The target is a protein from Acinetobacter baumannii with a cytidine deaminase-like fold, possibly just one domain of it.

Target sequence: VDIKFGKTLPGAKAPITVTAESNIGGKHMFDTNQTARPEVNRTNTPTLAAGNAKIDPSNPNLTMKNAHAEIALIQRAYDAGLTKGETMQVLVRGKEVCDHCGQVMKTMYERSGISKLIIHDTTSGTTTTYYKVIDA

The site is mostly strands, including target L91, I118 and H120, plus a loop around T122. The binder is a nanobody, numbered sequentially along its chain.

Starting design: QVQLQESGGGLVQPGGSLRLSCIASGRTSSILNMGWFRQVPGKERTFVSGIYESFGVDYYVNSVKGRFTISRDRAKNTVYLQMNSLKPEDTAVYYCAAVSLDDPGQYWGQGTQVTVSS

In silico complex, binder last:
């Protein structure tokens, strides 16, 4: 999907500079940098990330208001009932995926019921996969 | 498992063109993305361009936008990088890369040298 950077979405304070998108459960979903996120997408509590304040209380991903695009997207897909048993691919454009978000992402993967979570970072060209390793 | 084989590198004058090819073989049906990285001696590999098929996205880093075009021939399991308006700073070893759903991790080709010399 071609999401144009610089666009200000209805209900947002600032233009898009980062996007995250996924096709999951037959639906295309996306999210943006925090300031470009429409108000309707800022009101949910990121329940998948609960408890991470004890690990890193400065982490912006503890509220939907401040969450990074990929974190907010995963939470919204979960809230919509789309994640259980699914392979979820997320394409992130405009900014490198945060290295310090690894524990939050691992926690969200573990709680979401996602079978395999794949994060494509177009800034670095890196793809990160979260999955369960089954003992041989 | 996926095997990648690059070709098409060479020596070209500034302003010239080259077309790189990457043939994928093995379990190609599980490939999630394919793309190109490049590496200058003493530096880390850096991303150049990628195809994210399930999203319908062809992506380019800013330094190559408008000059490079990535494309795919699904019948031949081949990805191409058409490189136009080449500059000395494009000199590098170019690596084809792929990511697979079934065996997480990045697959790499052996690399092909591109040299842009005045």

We have no binding measurements; every structure and outcome here is a computed prediction. Each variant mutates the best nanobody so far, called the template.

## Variant 1

Problem: Where is F55S, in CDR2, predicted to land relative to the template?

Solution: Far below it. F55 packs against target E21, Q89, V90, L91 and H120, and shares a backbone hydrogen bond with V1. Serine yields no reliable pose, probably because it cannot fill the ring's space.

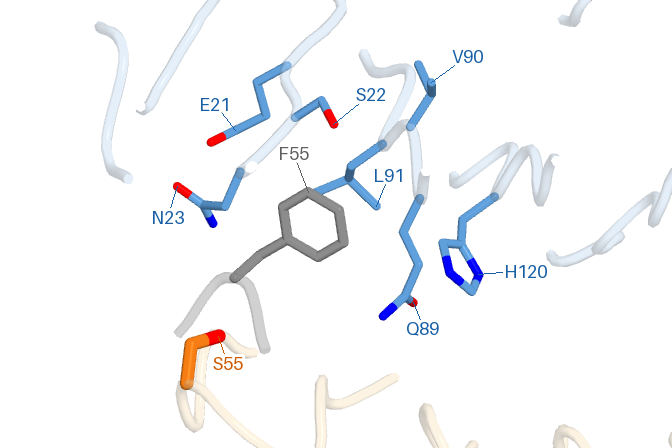
F55S (old side chain gray, new orange) overlaid on the template pose, near target Q89, L91 and H120 (blue). The close-ups each come from a single predicted structure, whose polar contacts are dashed; the text follows the consensus of the predictions, so the two can differ.

## Variant 2

Problem: Do Y59H (CDR2) + L101Y (CDR3) increase, decrease or preserve predicted binding?

Solution: They roughly preserve it. H59 adds a hydrogen bond to the target's T122 backbone, while Y101 adds one to T87 and packs on I118. Binder S54 loses its bond to Q89, perhaps offsetting these gains. The template stays.

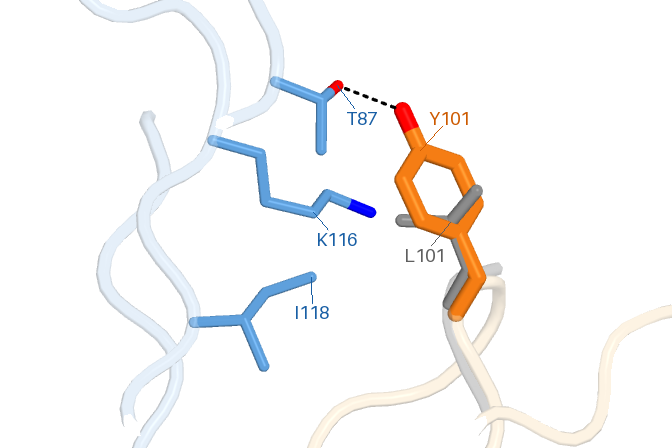
L101Y with target T87, K116 and I118.

## Variant 3

Problem: Does Y59S compromise predicted binding?

Solution: No, it's an improvement and becomes the template. Tyrosine only packs against target T122; serine also hydrogen-bonds to its backbone. Framework F47 shifts from target T122 to T123, though S54's bond to Q89 and F55's contact with V90 disappear. A small polar group seems to suit this loop.

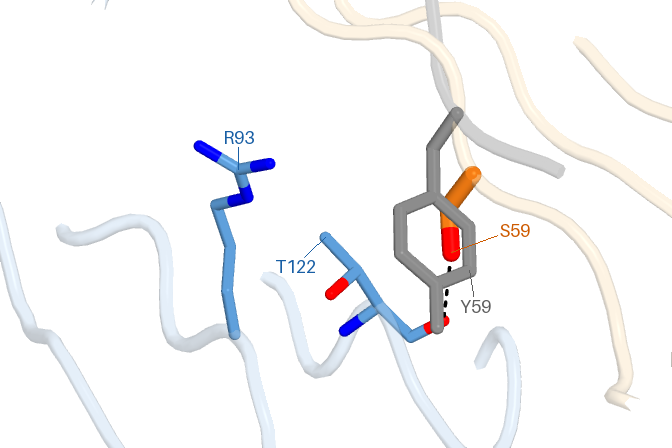
Y59S with target R93 and T122.

## Variant 4

Problem: Is E53P + S54L, in CDR2, a stronger predicted binder?

Solution: Yes, and both mutations carry forward. S54 only grazes target N23 and Q89, whereas the larger leucine packs against Q89. Position 53 makes no steady contact either way, but proline may stiffen the loop, so neither mutation gets sole credit.

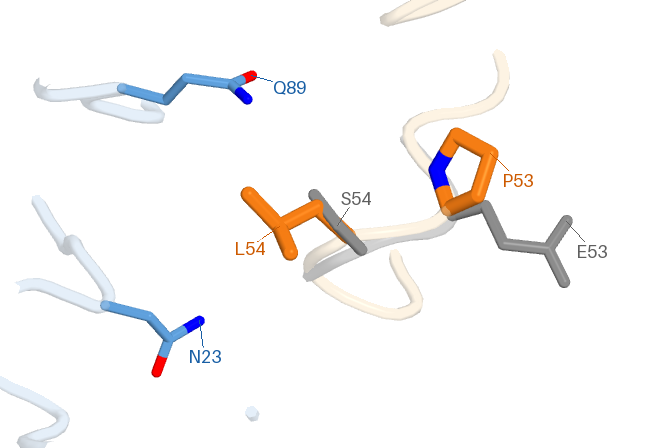
E53P + S54L with target N23 and Q89.

## Variant 5

Problem: Where should we expect Y52F (CDR2) + D103Y (CDR3) to land?

Solution: Below the template. F52 keeps tyrosine's packing on target L91, H120 and T122, and neither residue at 103 holds a steady contact. The contacts don't explain the drop.

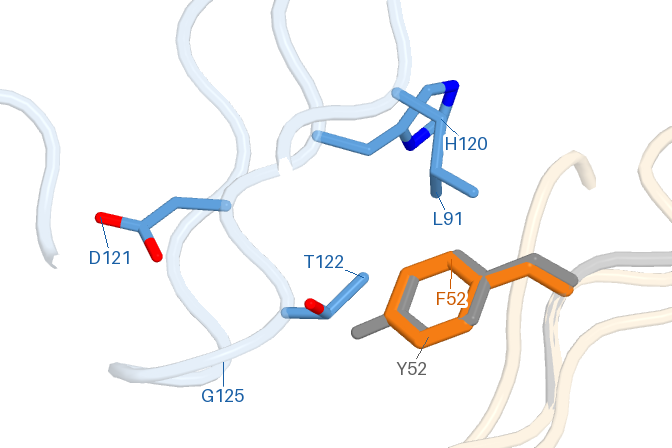
Y52F with target L91, H120 and T122.

## Variant 6

Problem: How would you classify L54K's effect on predicted binding?

Solution: Sharply decreased. Lysine gives up leucine's packing on target Q89 and finds no steady partner. Binder F47 and S59 also lose packing on T123 and T122. A flexible, charged side chain likely prefers water to this surface.

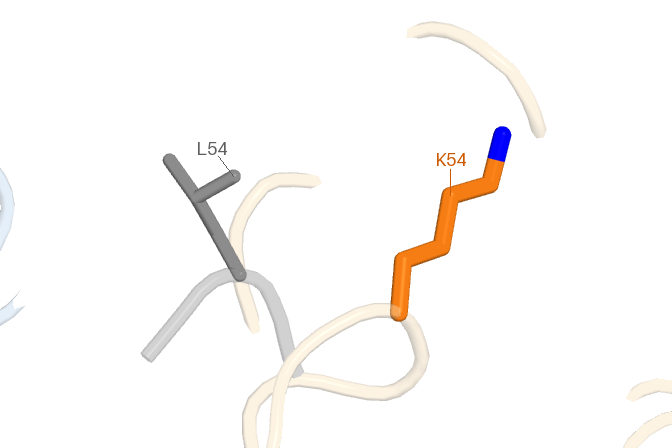
L54K, with the template overlaid on the new pose and no target residue close enough to draw.

## Variant 7

Problem: Does L32P (CDR1) + L54D compromise modelled binding?

Solution: Yes, severely. In the template, L32 rests on target Q89, I118 and H120, and L54 on Q89. The variant has no dependable pose. Proline could distort CDR1 and aspartate puts charge at a packing contact; either might be responsible.

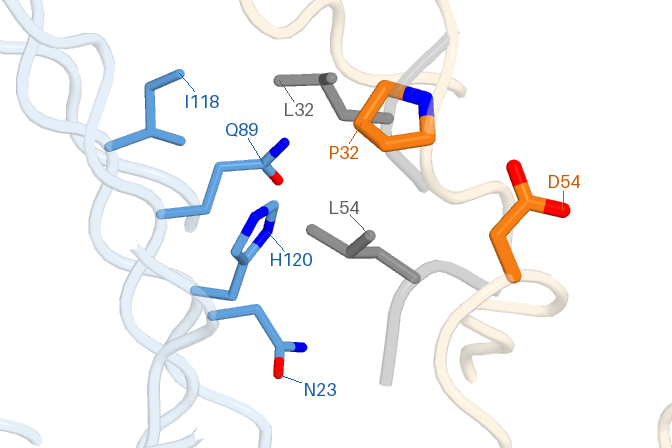
L32P + L54D overlaid on the template pose, near target Q89, I118 and H120.

## Variant 8

Problem: Is D102Q, in CDR3, expected to bind more strongly?

Solution: No, it's about equivalent, and the template stays. Both side chains merely brush target K116, suggesting that aspartate's negative charge contributes little here.

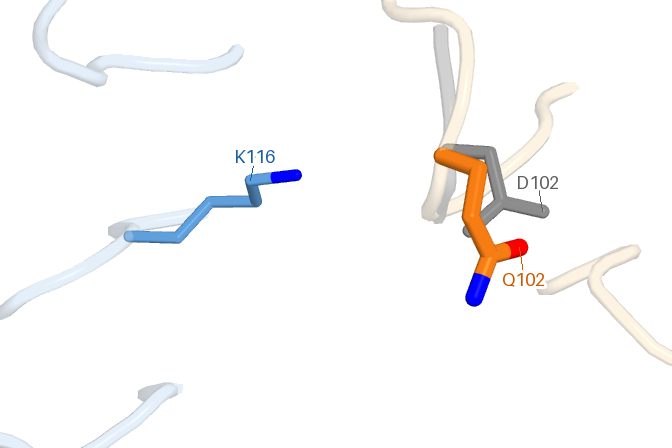
D102Q with target K116.

## Variant 9

Problem: Where does the prediction place L54F + V99M (CDR3)?

Solution: Below the template. F54 reaches target N23 as well as Q89, M99 keeps valine's contact with T127, and binder L101 gains packing on K116. But L32 loses Q89, and F55 loses its backbone bond to V1. The added bulk may nudge these neighbors aside.

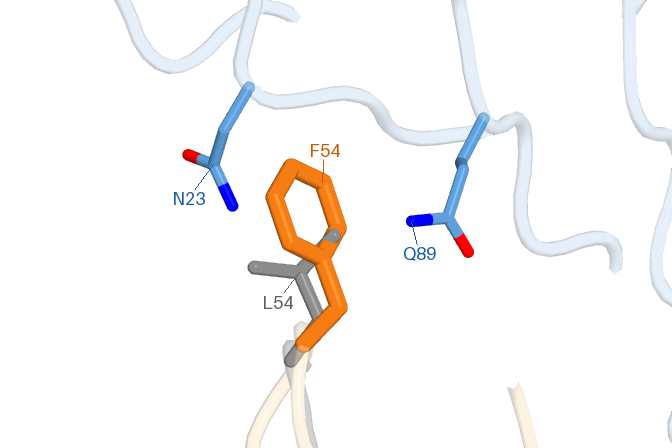
L54F with target N23 and Q89.

## Variant 10

Problem: Does F55Y increase, decrease or preserve predicted binding?

Solution: It decreases it greatly. One added hydroxyl leaves no credible pose. Since serine also fares badly, the spot against target L91 and H120 appears to need both phenylalanine's size and its nonpolar tip.

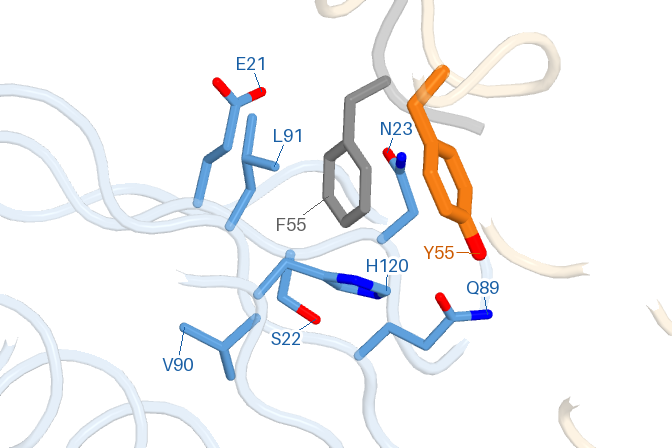
F55Y overlaid on the template pose, near target Q89, L91 and H120.

## Variant 11

Problem: Does N33D (CDR1) + F55Y compromise predicted binding?

Solution: Yes, badly, again without a reliable pose. N33 hydrogen-bonds to target H120 and T127, and aspartate lacks its donor group. But F55Y alone already unsettles the complex, so N33D's own effect is unknown.

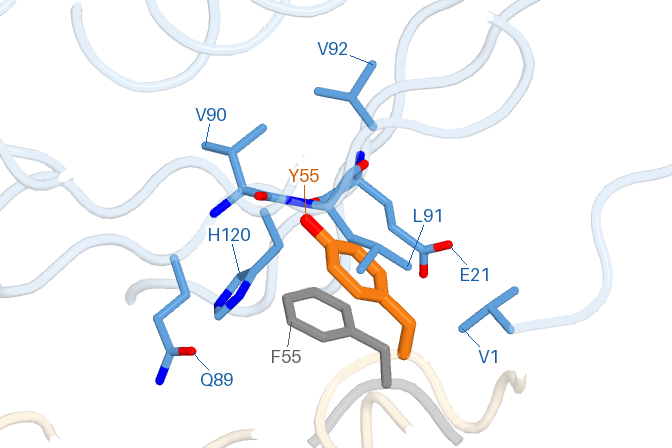
F55Y overlaid on the template pose, near target V1, L91 and H120.

## Variant 12

Problem: Is L54F alone a stronger predicted binder?

Solution: No, it's roughly equivalent, so leucine stays. The ring packs on target Q89 and adds N23, while binder L32 loses Q89, an apparently even trade. This points to V99M, alone or in combination, for variant 9's drop.

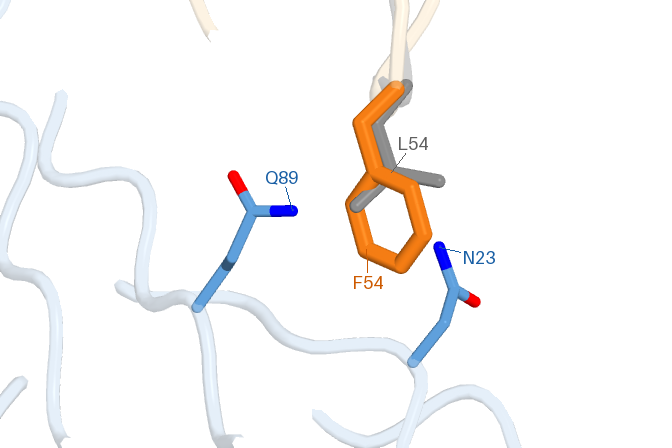
L54F with target N23 and Q89.

## Variant 13

Problem: Where is Y52V + D102S predicted to land?

Solution: Far below the template. Valine loses all of tyrosine's packing on target L91, H120 and T122. The pose shifts: position 102 grazes H28 instead of K116, binder L32 leaves Q89 and H120, and F47 leaves T123. Losing the ring is the likelier cause, though it isn't tested alone.

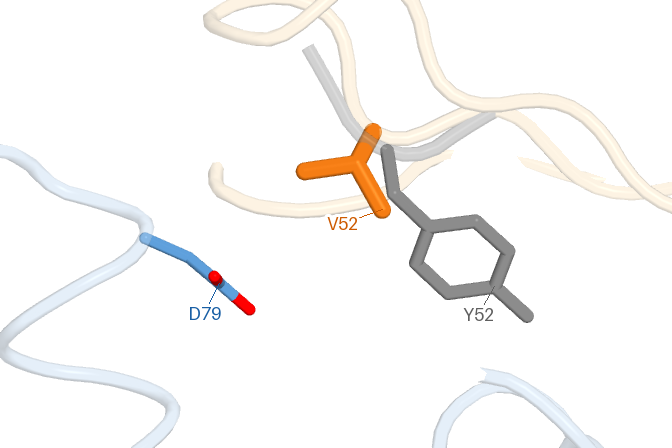
Y52V with target D79, the template overlaid on the new pose.

## Variant 14

Problem: How would you classify S59Y's effect on modelled binding?

Solution: Greatly decreased. Tyrosine still packs on target T122 but forfeits the hydrogen bond to its backbone, and binder F47 slides from T123 back to T122. This mirrors variant 3, supporting serine's fit against the loop.

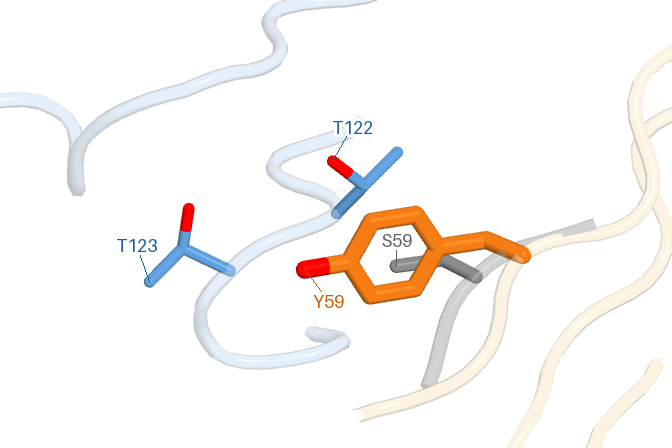
S59Y with target T122 and T123.

## Variant 15

Problem: Does S59G compromise predicted binding?

Solution: Yes. Glycine loses both the hydrogen bond and the packing at target T122. Being small is apparently not enough; serine's hydroxyl seems to matter.

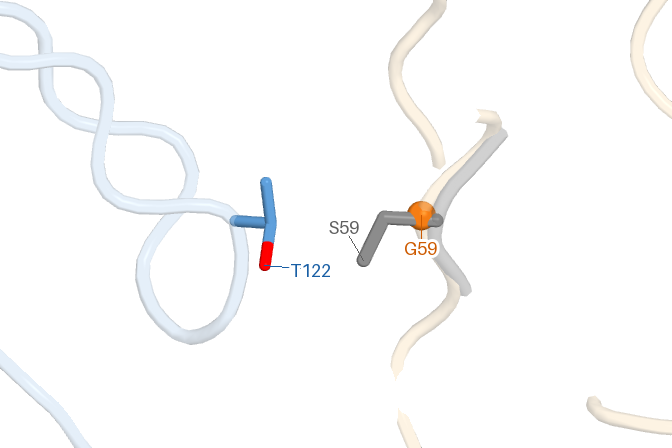
S59G with target T122.

## Variant 16

Problem: Is F55R + L101D expected to be a stronger binder?

Solution: No, much weaker, with no trustworthy pose. Arginine brings charge to F55's place against target L91 and H120. Aspartate replaces the leucine whose backbone bonds to K116. The earlier changes at 55 make F55R the main suspect, but the effects aren't separated.

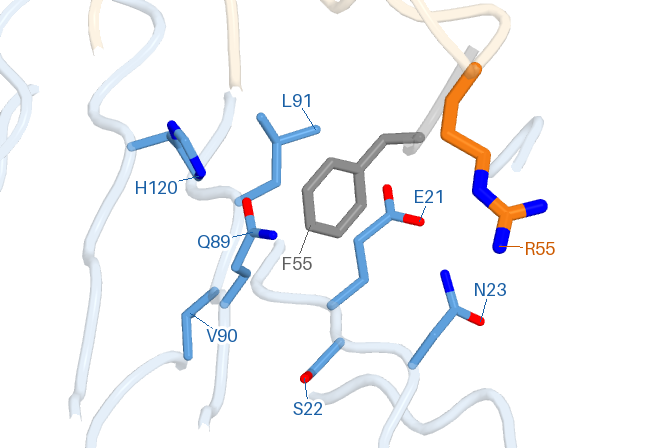
F55R overlaid on the template pose, near target Q89, L91 and H120.

## The best design

Variant 4, carrying E53P + S54L + Y59S, is best overall. It has a confidently modelled interface and is predicted to bind better than the start.

Final design: QVQLQESGGGLVQPGGSLRLSCIASGRTSSILNMGWFRQVPGKERTFVSGIYPLFGVDSYVNSVKGRFTISRDRAKNTVYLQMNSLKPEDTAVYYCAAVSLDDPGQYWGQGTQVTVSS

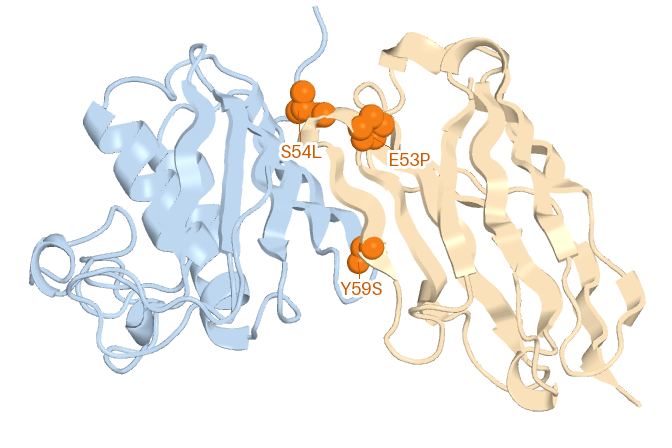
The final complex, with the target pale blue, the binder pale orange and the mutated side chains as orange spheres.

## What this target wants

The predictions favor aromatic packing on target L91 and H120, supplied by binder F55 and Y52. Position 55 is especially demanding: even tyrosine is a poor substitute. At 54, they favor a hydrophobic side chain against target Q89, with leucine and phenylalanine comparable alongside P53. At 59, they favor a small hydrogen-bonding residue, serine, against the target's T122 backbone.

Binder L32 packs on target Q89, I118 and H120, N33 bonds to H120 and T127, and F47 covers the loop from T123 to G125, though none is tested alone. Position 102 accepts glutamine with little predicted change.

The predictions argue against polar replacements at 55, charge at 54, tyrosine or glycine at 59 and, more tentatively, losing the ring at 52 or placing methionine at 99.